Q: The target is small ribosomal subunit protein bS16 from Myxococcia: MVRVRMTRKGTSKRSFFRIVVADERSPRDGRFIEQVGWYDPLPNPAKVKLNLERYRHWLKVGARPTETVAQIAKRYEKALSAAKQ

The starting antibody Fv, numbered sequentially along each chain, is: VH: QVQLVQSGAEVKETGESLNISCKVSGNSFSDHSLSWVRQMPGNGLEWMGRIDLLLMVTNYRPSFQGHVTISADKSTSTAYLQWRSLKASDTAMYYCARTNDGLGIDLLRNLRPIIWGQGTMVTVSS VL: EIVMTQSPLTLPVTPGAPASISCRSSQSLLNEYGINPLDWYLQKPGQSPQLLIYLSSNRASGVPDRFSGSGSGTDFTLKISRVEAEDVGVYYCMQNDYEMDFGQGTRLEIK

In silico complex, binder last:
């Protein structure tokens, strides 16, 4: 099963996360198929970049996001929608 | 309507442990960050740290790092401020404060605490 | 950490008179969006802080129009056109990026 999940990049004092497509059996911080974005939780507000075209493609072909990735994607889409108005 | 309800006042001695709480009612707990703010008697507001409730990642002011622990429990919608060993200088009022979701563009620019708990008075004697 | 410096620290005002509070940051608050995320809070006696002004110049919901904020970069000002008894309390400027930094507070008093 292919997942869209977060992998930690950075130290315990400077958390930073990649948003990646990977096989469910792969270790969290191991090999992945594609990076589709990133998340920085430390600043206010948290900073996010998500390639929505690639994210949506992977969902369409059966990849499943973790609950956290799904919440980040929803928040990111909401912010982009508001910015266009 | 979102409310932050803090645990009651505490009278403690130096060296004791303490855990005070901030319960979030209303909206989704994990959509926001929550900060703890200290106010020592007769003094101003001092930020201690913030927890990102989505990822449970903490960001501490360095002077509080290692002295306090900020945590949360999604199942009870409750945030915590914890001391392993209290000092007399920990005597203060403690507030929890939470950002709201903001207006759309604010999600890219800046959020600020809008919703504050009632405060928890902690008195530490030797 | 950004040091936020308020002046004056105590501000006695005759009822009906104007009041002005200064806040200076140790570095520019102007962000990549051209916004100064400098907020003002009021803590009335015995109460929790409450948001008064956000993003330098926007009044929070329910805040009377006698309150106004201005400034950019490192220098910010809160003004009250006519001070009323209910305005007594401590005013804090605050910035909130990686850390949340408050000014020392300005105690507004009626004389």
């Amino acid at each position: 099963m292919v997942r869209v999940r977060m992998t930690r990049k950075g130290t315990s004092k400077r958390s930073f996360f990649r948003i990646v497509v990977a096989d469910e059996r792969s270790p969290r911080d191991g090999r992945f198929i594609e990076q589709v974005g990133w998340y920085d939780p430390l600043p206010n507000p948290a900073k996010v970049k998500l390639n929505l075209e690639r994210y949506r493609h992977w969902l369409k072909v059966g990849a499943r996001p973790t609950e956290t990735v799904a919440q980040i994607a929803k928040r990111y889409e909401k912010a982009l929608s508001a910015a266009k108005q | 309507q979102v409310q932050l309800v803090q645990s009651g006042a505490e009278v403690k001695e130096t060296g004791e442990s303490l855990n005070i709480s901030c319960k979030v009612s209303g909206n989704s707990f994990s959509d926001h960050s929550l900060s703890w703010v200290r106010q020592m008697p007769g003094n101003g507001l001092e930020w201690m740290g913030r927890i990102d409730l989505l990822l449970m990642v903490t960001n501490y002011r360095p002077s509080f790092q290692g002295h306090v622990t900020i945590s949360a429990d999604k199942s009870t919608s409750t945030a915590y401020l914890q001391w392993r060993s209290l000092k007399a200088s920990d005597t203060a009022m403690y507030y929890c404060a939470r950002t709201n979701d903001g207006l759309g563009i604010d999600l890219l620019r800046n959020l600020r605490p809008i919703i504050w708990g009632q405060g928890t008075m902690v008195t530490v004697s030797s | 950490e950004i040091v936020m410096t308020q002046s004056p620290l105590t501000l006695p005002v005759t009822p009906g008179a104007p009041a002005s509070i200064s806040c200076r940051s140790s570095q520019s608050l102007l962000n990549e969006y051209g916004i100064n995320p400098l907020d003002w809070y009021l803590q009335k006696p015995g109460q929790s802080p409450q948001l008064l002004i956000y993003l330098s110049s926007n009044r929070a919901s329910g805040v009377p129009d006698r309150f106004s904020g201005s400034g950019s970069g490192t220098d910010f000002t809160l003004k009250i056109s006519r001070v009323e008894a209910e305005d007594v309390g401590v005013y804090y400027c605050m910035q909130n990026d990686y850390e949340m930094d408050f000014g020392q507070g300005t105690r507004l008093e009626i004389k």

A: Every structure and binding outcome here is computed rather than measured.

Q: The first mutant has heavy-chain L to I at position 54 and light-chain Y to R at position 98. L54 packs against target T68, Q71 and I72, and Y98 against target L42 and P43. True or false: it would outperform the starting design.

A: False, it is predicted to underperform, with no reliable pose. Arginine may replace the ring poorly on this nonpolar loop, though either mutation could be responsible.

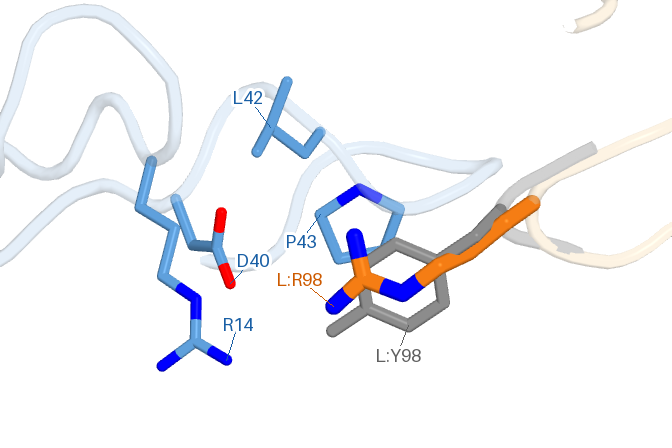
Light-chain Y to R at position 98 near target L42 and P43, with the old side chain gray, the new orange and the target blue. Each close-up shows one of several predicted models, with close polar atoms joined by dashes; the text goes by what most predictions agree on, which may be fewer bonds.

Q: Heavy-chain G104 grazes target A79 and A82, while light-chain D97 shares a backbone hydrogen bond with target N44. Do G to I at position 104 and D to L at position 97 impair binding?

A: Yes, predicted binding is impaired. No convincing complex emerges; perhaps isoleucine restricts a loop that needs flexibility.

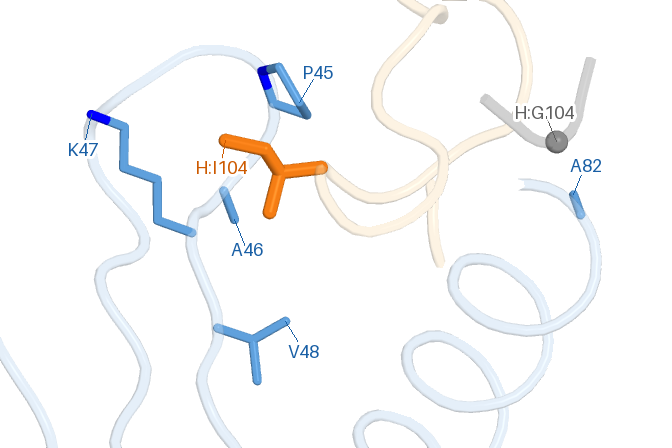
Heavy-chain G to I at position 104, overlaid near target P45, A46 and A82.

Q: Heavy-chain R50 hydrogen-bonds to target L42's backbone; heavy-chain D52 bonds to target Y39 and touches P41. Predict the outcome of R to W at position 50 with D to L at position 52.

A: Complex formation is predicted to be disfavoured, and the pose is uncertain. Replacing two polar anchors with hydrophobic groups probably sacrifices their bonds.

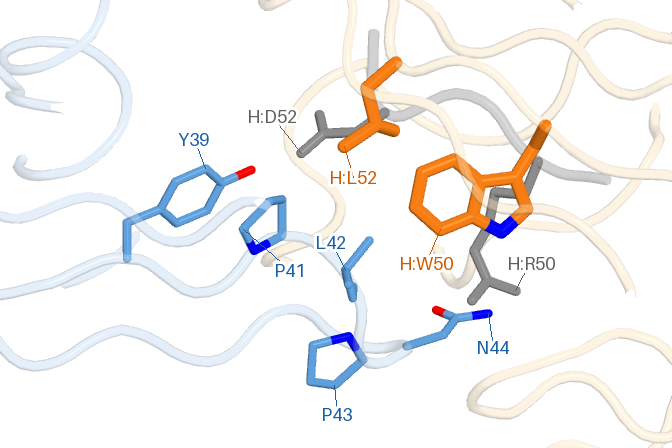
Heavy-chain R to W at position 50 and D to L at position 52, beside target Y39, P41 and L42.

Q: Light-chain N96 touches target N44 and bonds to it through its own backbone. Does N to A at position 96, with heavy-chain R to E at position 50, do anything to binding?

A: Yes, it weakens predicted binding, leaving no dependable pose. Glutamate cannot donate a hydrogen bond as arginine does, which may contribute.

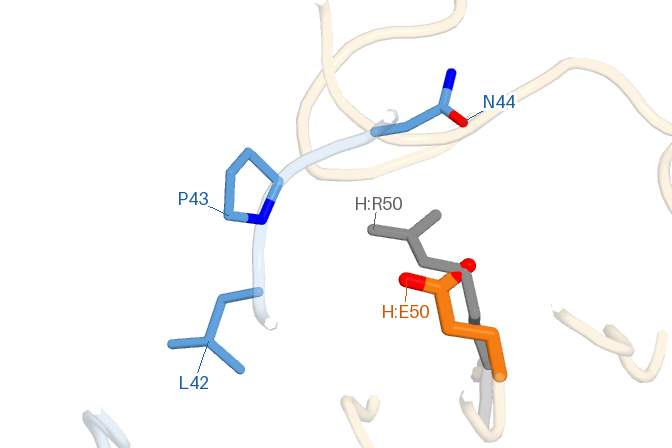
Heavy-chain R to E at position 50, overlaid near target L42 and N44.

Q: Heavy-chain N59 rests on target L42; heavy-chain L111 touches target P45 and makes a backbone bond to N44. What is expected from N to V at position 59 with L to Y at position 111?

A: Probably diminished binding. The model cannot place this mutant confidently; tyrosine might crowd the target loop.

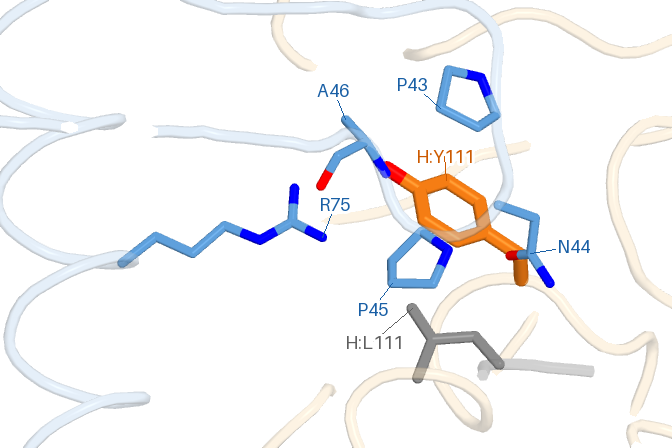
Heavy-chain L to Y at position 111, overlaid near target N44 and P45.

Q: Explain what heavy-chain G to S at position 104 and L to T at position 111 do at those same sites.

A: They leave predicted binding about unchanged. The pose shifts: S104 touches target P45 and bonds backbone to backbone with A46, while T111 keeps P45 but loses the N44 bond. Heavy-chain S33 now bonds to target N44, perhaps compensating. The starting design remains the current lead.

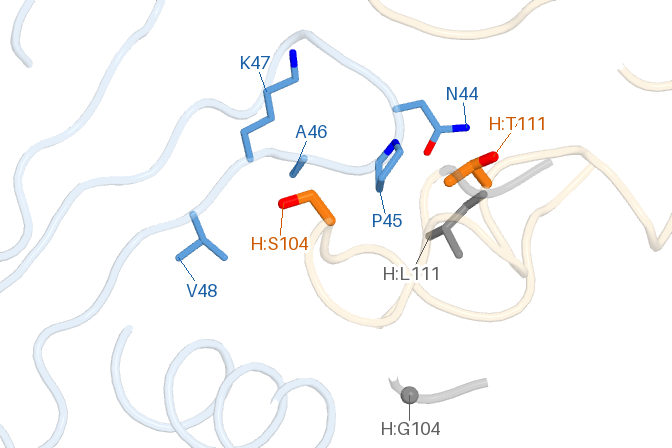
Heavy-chain G to S at position 104 and L to T at position 111, near target N44, P45 and A46.

Q: Heavy-chain V57 packs against target F17 and P41. True or false: V to W at position 57, with heavy-chain R to L at position 50, would outperform the current lead.

A: False, it is expected to underperform, and its pose is unresolved. Leucine cannot reproduce arginine's bond, and tryptophan may be too large.

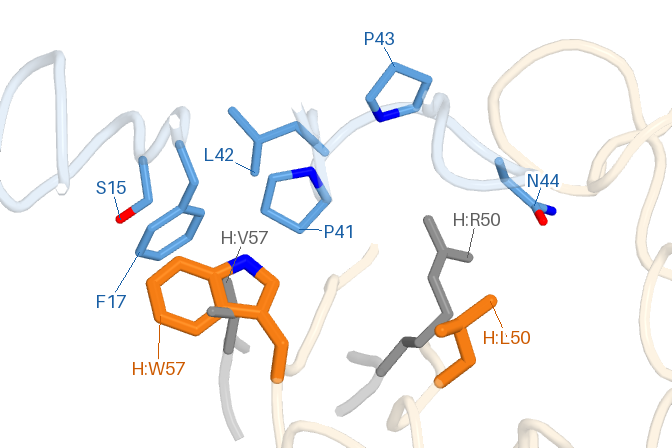
Heavy-chain R to L at position 50 and V to W at position 57, near target F17, P41 and L42.

Q: Do heavy-chain V to Y at position 57 and G to V at position 104 impair binding?

A: Yes, according to the prediction, which offers no trustworthy pose. Crowding at either site is plausible.

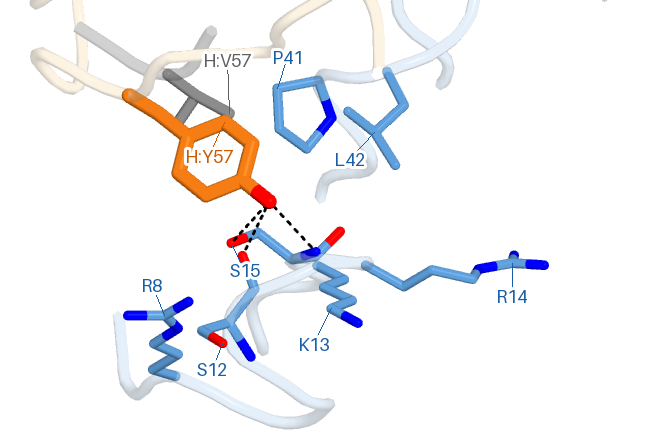
Heavy-chain V to Y at position 57, near target S15, P41 and L42.

Q: Heavy-chain S30 brushes target Q71, and heavy-chain L103 has no consistent contact. Predict the outcome of S to T at position 30 with L to F at position 103.

A: Complex formation is predicted to be favoured, making this the current lead. In a shifted pose, F103 meets target Y39, A46, V48, I72, R75 and Y76, and heavy-chain T99 bonds to target N44. T30 only skims target Q71 and R75, so burying the ring seems the likelier cause.

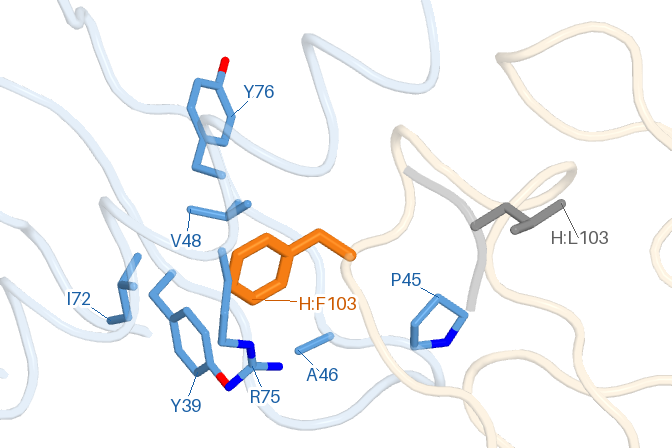
Heavy-chain L to F at position 103, among target Y39, V48, I72 and Y76.

Q: Heavy-chain L54 now touches target Y39, T68 and I72; heavy-chain L55 touches target M6, F17, Y39 and P41. Does L to A at position 54 with L to V at position 55 change anything?

A: Yes, it weakens modelled binding. The pose moves, and V55 keeps its partners while A54 hardly reaches the target, suggesting alanine is too short.

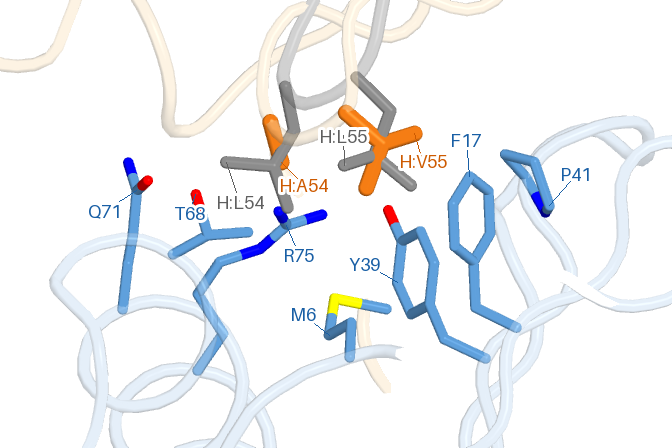
Heavy-chain L to A at position 54 and L to V at position 55, near target F17, Y39 and T68.

Q: Heavy-chain I105 packs against target Y76 and L80; heavy-chain D106 grazes target A79, A82 and A83. What is expected from I to T at position 105 with D to W at position 106?

A: Probably greatly diminished binding, with no credible pose. Threonine may suit the hydrophobic helix face poorly, or tryptophan may not fit.

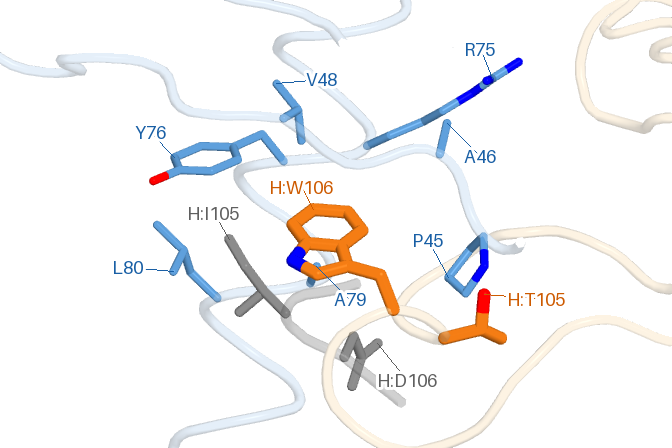
Heavy-chain I to T at position 105 and D to W at position 106, near target Y76, A79 and L80.

Q: Heavy-chain T99 bonds to target N44, and light-chain D97 now also forms a salt bridge with target K47. Explain what T to I at position 99 and D to N at position 97 do.

A: They leave computed binding roughly unchanged, so the current lead stays. Both interactions disappear, but I99 packs against target N44 and P45, N97 keeps its backbone bond, and light-chain N96 bonds to target N44, possibly offsetting the losses.

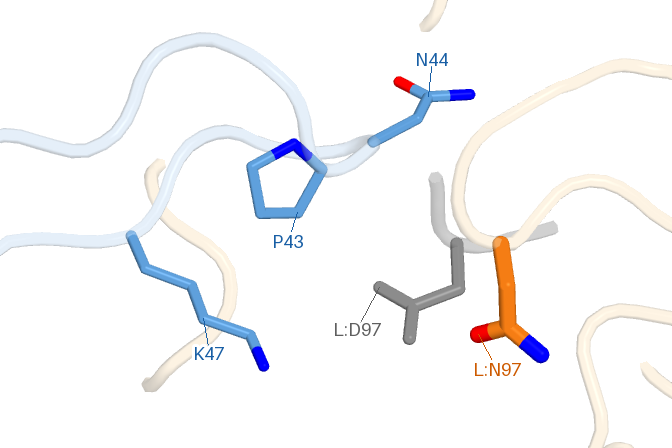
Light-chain D to N at position 97, beside target N44 and K47.

Q: Heavy-chain F103 lies against target Y39 and its neighbours, and light-chain N96 simply touches target N44. True or false: F to I at position 103 with N to D at position 96 would outperform the current lead.

A: True, by a large predicted margin, and it becomes the current lead. D96 hydrogen-bonds to target N44, whose amide suits a carboxylate partner. I103 trades the ring's contacts for target R75 and K78. The new bond may help, but the contacts do not explain so large a gain.

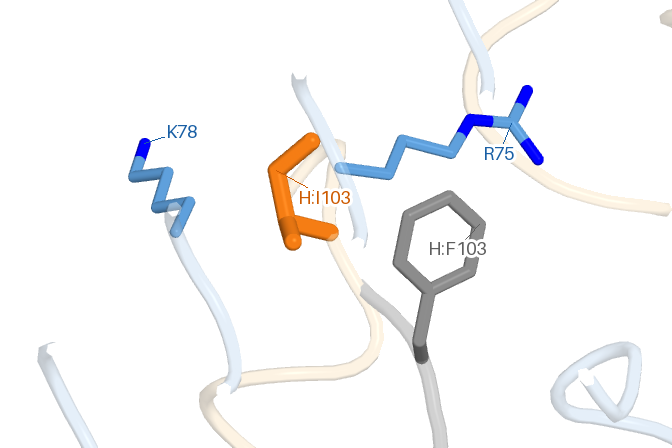
Heavy-chain F to I at position 103, beside target R75 and K78.

Q: Heavy-chain L54 contacts target Y39, T68, Q71 and I72; heavy-chain G102 has no regular partner. Do L to Q at position 54 and G to H at position 102 impair binding?

A: Yes, predicted binding is severely impaired, with no settled pose. Glutamine may be too polar here, or histidine may distort the loop.

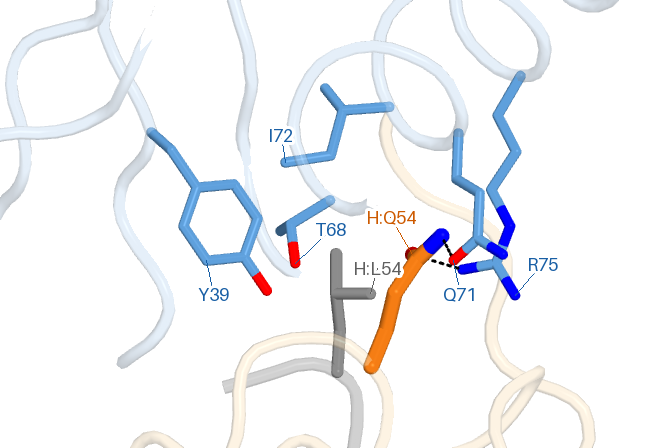
Heavy-chain L to Q at position 54, near target Y39, T68 and I72.

Q: Heavy-chain L55 touches target M6, F17, Y39 and T68; heavy-chain D101 lacks lasting contacts. Predict the outcome of L to V at position 55 with D to E at position 101.

A: Complex formation is predicted to be favoured, and this becomes the current lead. V55 sits against target F17, Y39 and P41, and E101 forms a salt bridge with target K78. Glutamate's extra reach plausibly helps, though neither mutation is tested alone.

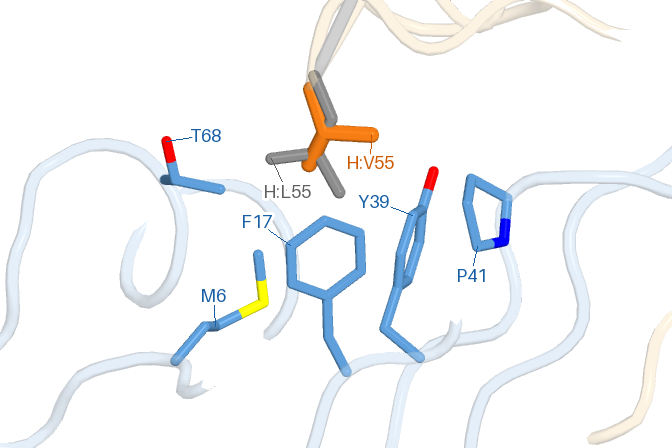
Heavy-chain L to V at position 55, near target F17, Y39 and P41.

Q: With heavy-chain V55 placed there and light-chain D96 bonded to target N44, does V to I at position 55 with D to T at position 96 affect binding?

A: Yes, it sharply weakens predicted binding. I55 swaps target Y39 for M6, T96 scarcely reaches target N44, and heavy-chain T99 loses its bond there too. Disrupting that polar network is a likely cause.

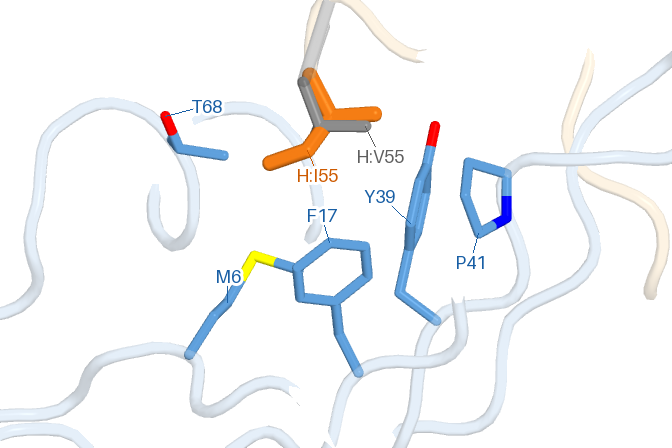
Heavy-chain V to I at position 55, near target M6, F17 and Y39.

Q: Heavy-chain G104 brushes target A79, and light-chain D97 engages target N44 and K47. What is expected from G to T at position 104 with D to V at position 97?

A: Probably diminished binding. T104 gains target P45 and a backbone bond to A46. V97 keeps its backbone bond but loses the salt bridge, and heavy-chain N59 leaves target L42. Since the earlier mutant with N97 tied without that bridge, its loss may not be the whole explanation.

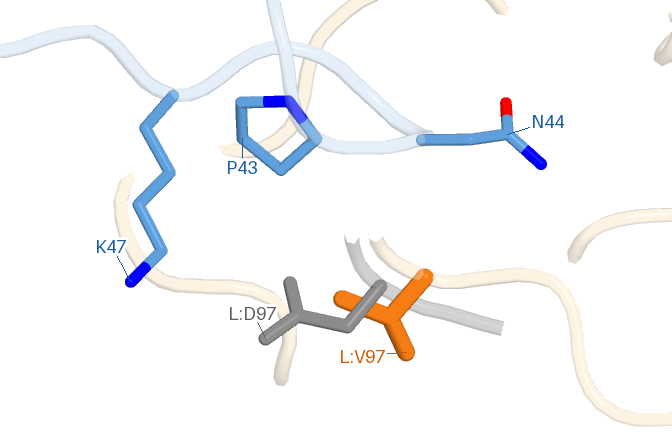
Light-chain D to V at position 97, beside target N44 and K47.

Q: Which design is best overall?

A: The current lead, with heavy-chain T30, V55, E101 and I103 and light-chain D96, is predicted to bind far better than the start: VH: QVQLVQSGAEVKETGESLNISCKVSGNSFTDHSLSWVRQMPGNGLEWMGRIDLLVMVTNYRPSFQGHVTISADKSTSTAYLQWRSLKASDTAMYYCARTNEGIGIDLLRNLRPIIWGQGTMVTVSS VL: EIVMTQSPLTLPVTPGAPASISCRSSQSLLNEYGINPLDWYLQKPGQSPQLLIYLSSNRASGVPDRFSGSGSGTDFTLKISRVEAEDVGVYYCMQDDYEMDFGQGTRLEIK

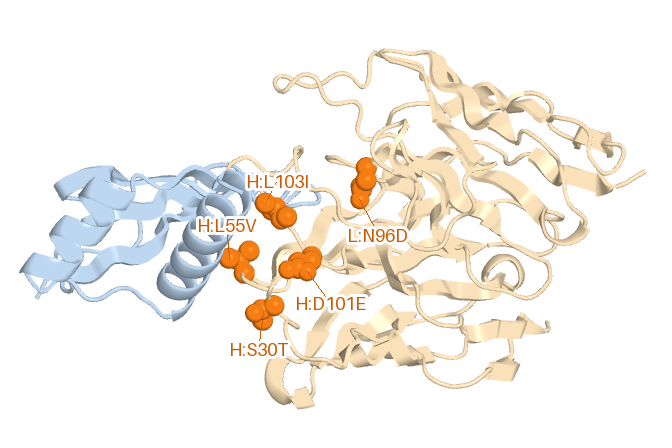
The final complex, with the target pale blue, the binder pale orange and mutated side chains as orange spheres.

Q: What does this target want from a binder?

A: The predictions favor polar partners along its loop: heavy-chain S33 and T99 and light-chain D96 and D97 bond to target N44, heavy-chain R50 and N59 to target L42's backbone, and light-chain Y98 to target D40. Heavy-chain D52 bonds to target Y39, while acidic heavy-chain E101 and light-chain D97 pair with target K78 and K47.

They also favor aliphatic packing: heavy-chain V55 and V57 on target F17 and P41, and heavy-chain L54 and I105 against the helix. Heavy-chain position 103 accommodates isoleucine or phenylalanine.

They discourage replacing heavy-chain R50 or L54, aromatics at heavy-chain position 57, branched residues at heavy-chain position 104, and alanine or threonine at light-chain position 96. Because every mutant carries two mutations, these individual preferences remain inferences.